# Reshaping a minibinder against a DUF600 family protein

The target, a DUF600 family protein from Pseudomonadota: MTDIATTEQAYEVLGRAVNQFPASRAWDSAFGKFVVLNQMVSVQWGLMCDGAIDQKGASPPRVSIGDAMDAALFLRDDLLKTTGQRIWGLTFTLYPDGKFDIDYDYNRPAGYEETEETVDLSQALEDLQKQGIDVSKK

The starting binder, 88 residues long: QLFPLYFAFRKPESKEGRKILYKALRLMSEMQRDGVILTPSQAKRLAAAAQNASENQVEDLFGDGEVEVDEDDSDYIVFVLEVVPDNQ

The binder's first strand paired with the target strand around V41 and V43. Its second helix lay against a greasy patch formed by target V119, L121, L125 and L128, while its second strand rested on the target helix carrying R62 and I65.

All structures and binding outcomes here were computed, and none was measured. Each trial applied several changes together to the best design so far, called the reference, which was initially the starting binder.

## Trial 1

L5V+E30R+A53G+V78M was predicted to be deleterious. On the second strand, M78 still lay against target R62 and I65, but V78's backbone hydrogen bond to that arginine disappeared. Glycine at 53 gave up a faint contact with target L121 and may have loosened the second helix.

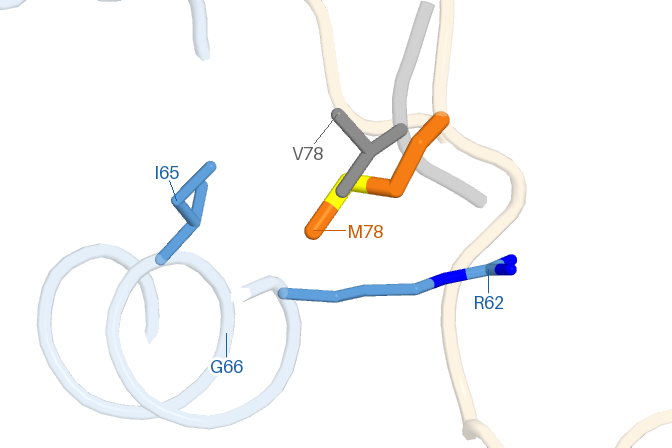
V78M near target R62, I65 and G66, with the old side chain gray, the new one orange and target residues blue. Each close-up shows one of several predicted models, with close polar atoms joined by dashes; a bond that most other predictions lack is treated as absent in the text.

## Trial 2

With P4F+L5E+K44L+A49I, the modelled interface deteriorated. E5 added a hydrogen bond to target S42, and L44 reached target L37 and P109. However, the bulkier I49 traded target V119 for A124, and nearby binder L46 left target L125. The second helix may have sat less comfortably despite its new contacts.

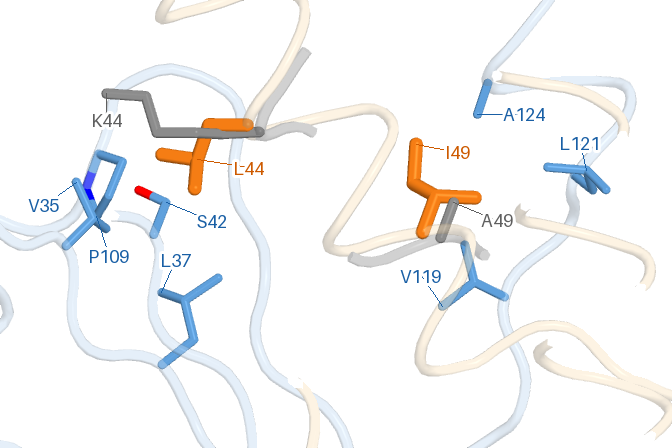
K44L and A49I near target V35, L37, L121 and A124.

## Trial 3

L5F+A47M+A53W+Y76L was expected to bind far more weakly, and the binder could not be placed reliably. Y76 had covered target R62, G66 and M69 with a broad ring that leucine cannot match. The other changes all added bulk near the target, so crowding was also plausible.

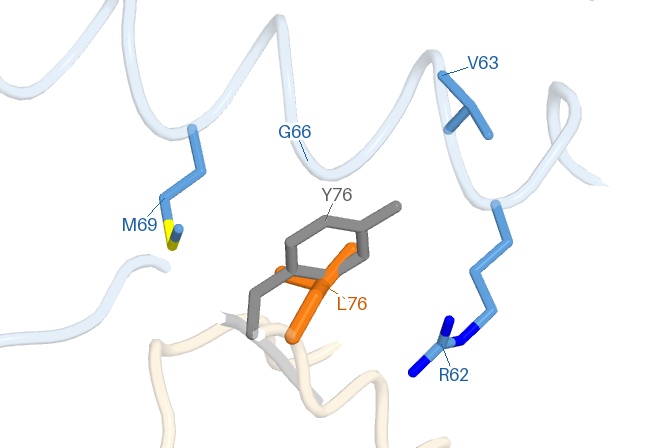
Y76L near target R62, G66 and M69.

## Trial 4

L5W+R10T+Q42F+V78D was predicted to be strongly deleterious, again leaving the binding arrangement uncertain. Threonine could not reproduce R10's salt bridge to target D70, nor phenylalanine Q42's hydrogen bond to target Q131. Aspartate also put a charge where V78 had met the nonpolar target I65. Any of these could have contributed.

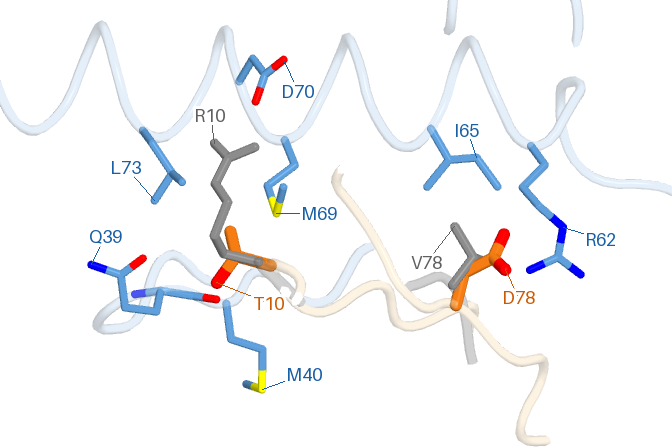
R10T and V78D laid onto the reference pose, near target R62, I65 and D70.

## Trial 5

Y6F+F7M+S41H+A48S gave what was expected to be a weaker binder. The first-strand replacements kept their partners, and H41 reached target A110. On the second helix, A48 had nestled against target Y112 and V119, which the more polar serine only brushed. That looser fit, and binder M31 leaving target V135, may explain the decline.

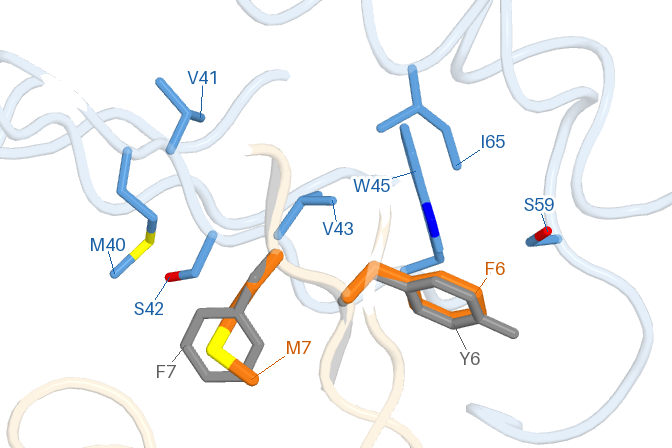
Y6F and F7M near target M40, S42, V43 and W45.

## Trial 6

The modelled interface improved with D34N+P40S+L61V+S74E, and this design became the reference. In the loop after the second helix, the shorter V61 kept target L121 but released L125, while neighboring binder F62 gained L121. S40 and E74 had no lasting partners, and binder Q51 lost a hydrogen bond. The contacts did not clearly explain the gain.

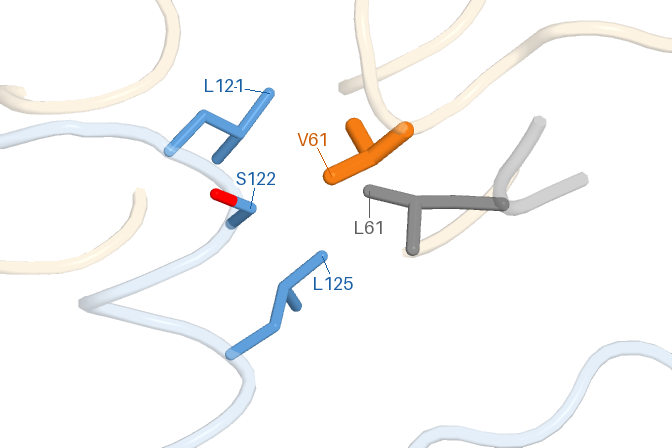
L61V near target L121, S122 and L125.

## Trial 7

L2D+F7Y+L46F+V78I was predicted to be highly deleterious, and no dependable model of the complex emerged. L46 had fitted against target L125 and L128, and V78 against target R62 and I65. Both replacements stayed hydrophobic but grew, possibly overfilling those spaces, though the other changes could also have been responsible.

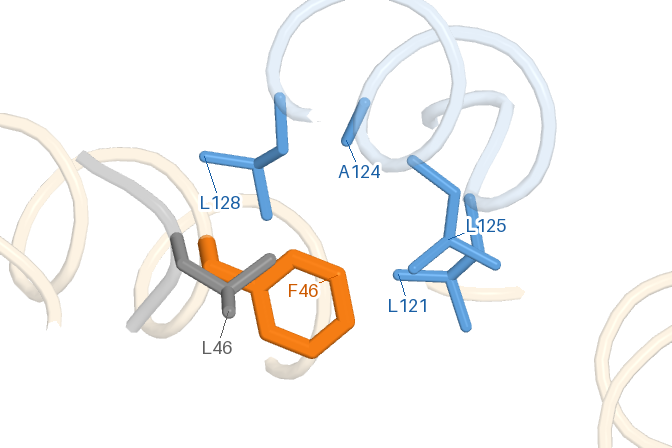
L46F near target L121, A124, L125 and L128.

## Trial 8

For L5I+Y6F+F7Y+N52T, the prediction was weaker binding. I5 lost touch with target S42, but both aromatic replacements kept their partners, and T52 added a hydrogen bond to the backbone of target V119. Moving a hydroxyl from one ring to the next may have been costly, but the contacts offered little explanation.

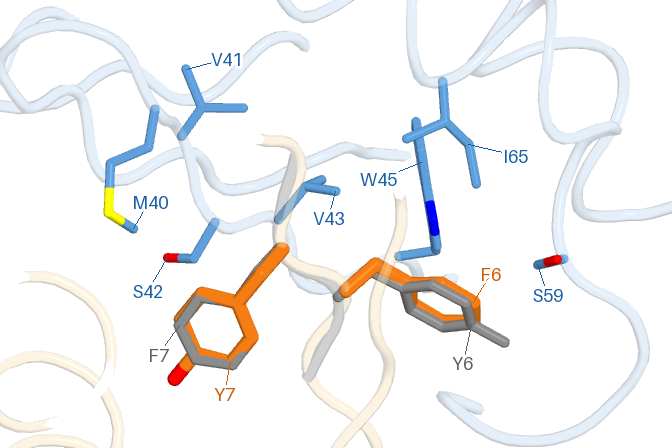
Y6F and F7Y near target M40, S42, W45 and I65.

## Trial 9

L2E+M31L+I37K+N52K was predicted to be about neutral, so the reference stayed. K52 formed a salt bridge with target E116, and L31, on the first helix, added target I133 to its contact with V135. Meanwhile, position 2 lost its backbone hydrogen bond to target K56, and binder A48 left target Y112. Gains and losses may have cancelled.

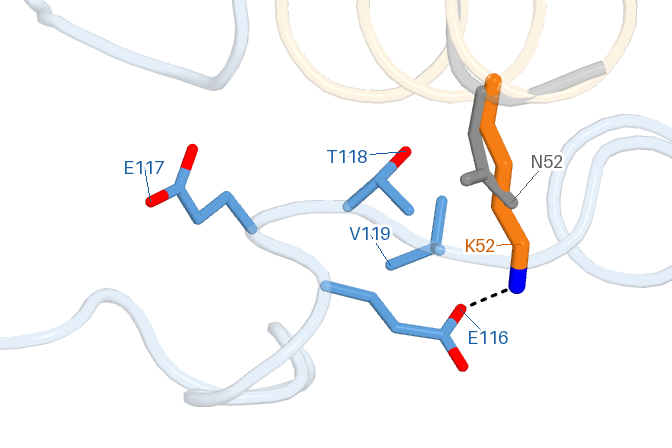
N52K near target E116, T118 and V119.

## Trial 10

P4Y+M31L+K44T+Q51H was expected to be a stronger binder and became the reference, keeping trial 6's changes. On the second helix, H51 retained target M40, added Q39 and hydrogen-bonded to the backbone of target N38, a setting suited to a compact polar ring. Binder L31 and V36 met target I133, and binder L27 reached target V135. Y4 and T44 made only glancing contacts.

The histidine and the new hydrophobic contacts were plausible contributors, but neither was isolated. M31L had also appeared in the neutral trial 9.

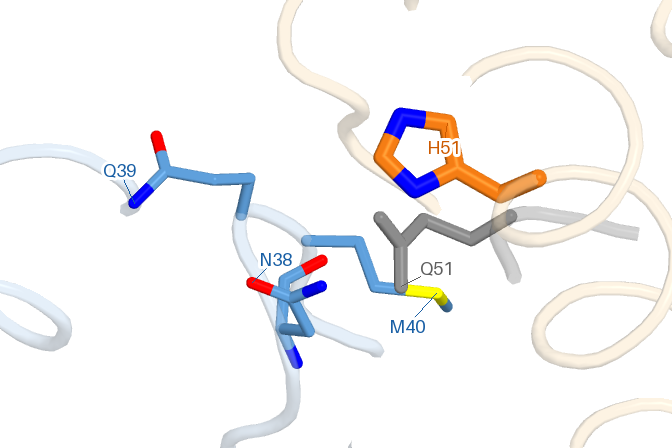
Q51H near target N38, Q39 and M40.

## Trial 11

The modelled interface deteriorated sharply with L5Q+R10K+A49S+A53S. K10 kept its backbone pairing with target Q39 but lost arginine's salt bridge to target D70. Both serines stayed against target L121, putting hydroxyls on a greasy surface. These costs apparently outweighed Q5's new hydrogen bonds to target S42 and Q44.

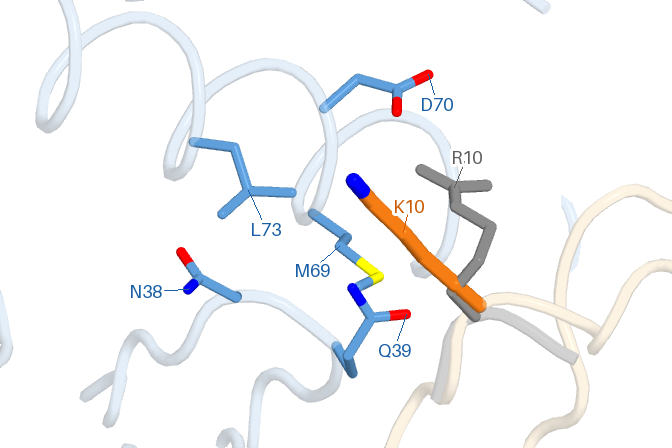
R10K near target Q39, M69 and D70.

## Trial 12

F3W+F7V+R10K+R45Y was predicted to weaken binding. This time K10 did bridge to target D70, so lysine could make that contact. Y45 spread across more of the target but replaced arginine's salt bridge to target D127 with a hydrogen bond, and the small V7 only grazed target S42. Lost charge pairing and thinner strand packing were both possible causes.

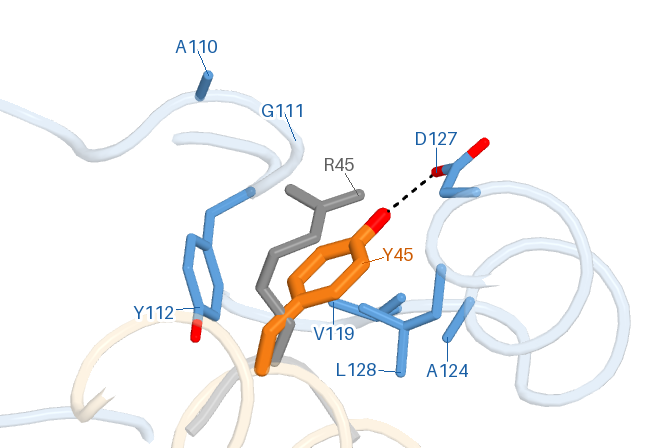
R45Y near target Y112, V119, A124 and D127.

## Trial 13

A large predicted loss came with A47G+A48P+D72L+E82K. Glycine and proline both tend to destabilize helices, and P48 lacked A48's backbone hydrogen bond to target T118. The other changes removed salt bridges, from D72 to target R62 and from E82 to target K56. Helix stability and charge pairing probably both suffered.

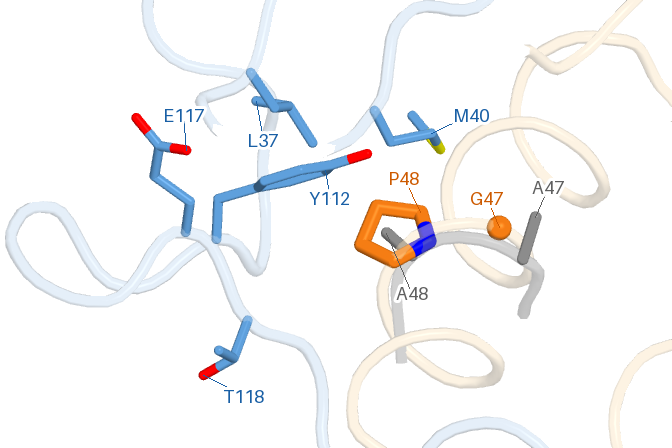
A48P and A47G near target L37, M40, Y112 and T118.

## Trial 14

F7V+F9V+L38H+A49V was expected to be a much weaker binder. V9 still touched target M40, but V7 only skimmed the target strand. V49 shifted from target V119 and L121 to A124 and L128, suggesting a displaced helix. H38 gained a hydrogen bond to the backbone of target D134, while binder L31 and V36 lost target I133.

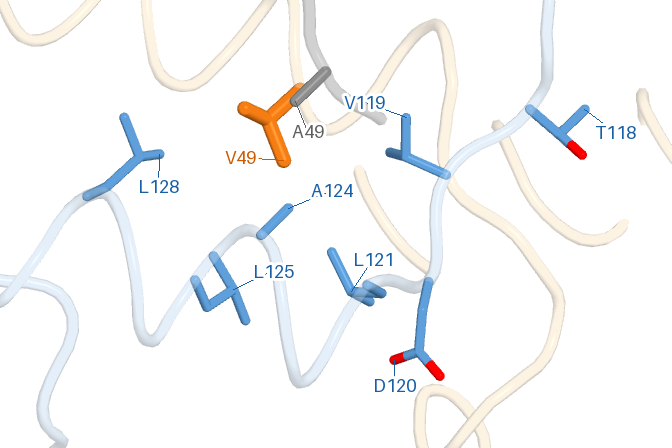
A49V near target V119, L121, A124 and L128.

## Trial 15

With Y6F+A8W+R10Y+H51S, the modelled interface deteriorated greatly. W8 reached far beyond alanine's contact with target M69, touching target F34, W45 and I65 among others, which may have meant crowding. Y10 reduced the salt bridge with target D70 to a hydrogen bond, and the short S51 lost histidine's bond to target N38.

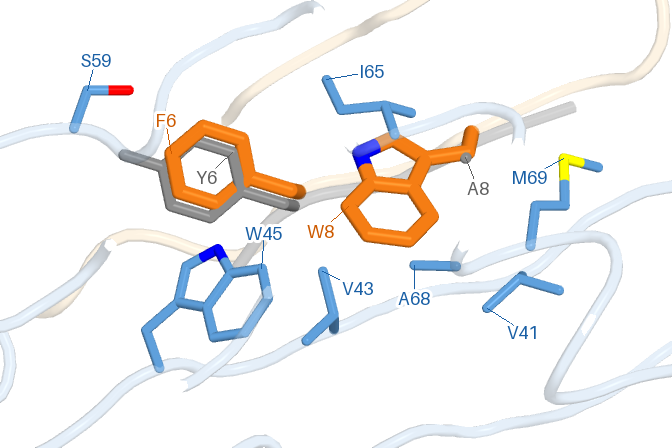
A8W and Y6F near target V43, W45, I65 and M69.

## Trial 16

F7H+A48L+A49L+D72Y was predicted to be severely deleterious. H7 hydrogen-bonded to target S42, but Y72 gave up the salt bridge to target R62. L48 lost the backbone bond to target T118, and L49 lost target L121. The leucines probably kept the second helix from sitting as close as the alanines had allowed.

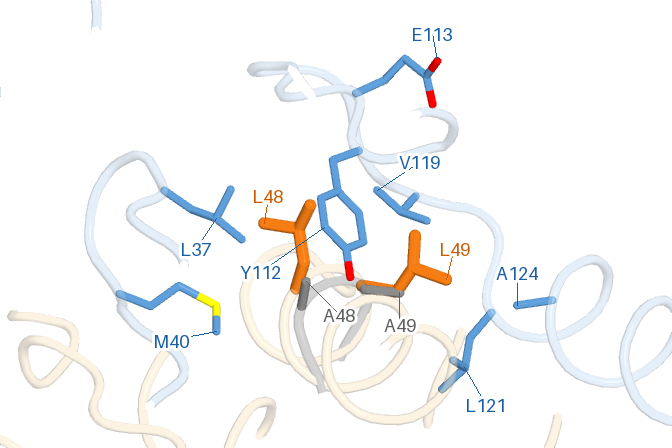
A48L and A49L near target L37, M40, V119 and L121.

## What the predictions favor

The best design overall came from trial 10. It combined P4Y+M31L+D34N+P40S+K44T+Q51H+L61V+S74E and was expected to bind far more strongly than the start, with a confidently modelled interface.

Its sequence: QLFYLYFAFRKPESKEGRKILYKALRLMSELQRNGVILTSSQATRLAAAAHNASENQVEDVFGDGEVEVDEDDEDYIVFVLEVVPDNQ

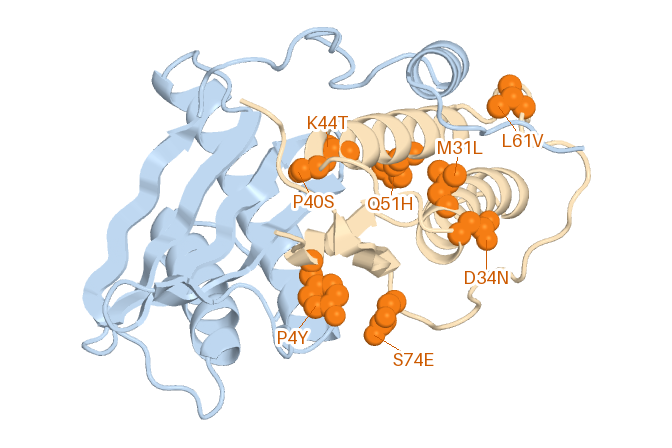
The final complex, with the target pale blue, the binder pale orange and side chains that differ from the start as orange spheres.

Because changes came in groups, the preferences at individual positions are inferences. The predictions favor a first strand whose Y6, A8 and R10 pair through their backbones with target V43, V41 and Q39. Along it, they favor aromatic rings at 6, 7 and 9, a small side chain at 8, and arginine at 10 facing target D70.

On the second helix, they favor alanines at 48 and 49, leucine at 46 against target L125, and arginine at 45 beside target D127. Polar Q42 suits target Q131, and H51 suits the target N38 backbone. Nonpolar L27, L31 and V36 cover target I133 and V135, while V61 and F62 cover target L121.

Around target R62, the best design paired packing from Y76 and V78 with salt bridges from D72 and E74, and its E82 met target K56. The predictions argue against removing such charge pairs, putting helix breakers in the second helix, or replacing the closely fitted alanines with either bulky or polar residues, even when the swap adds contacts.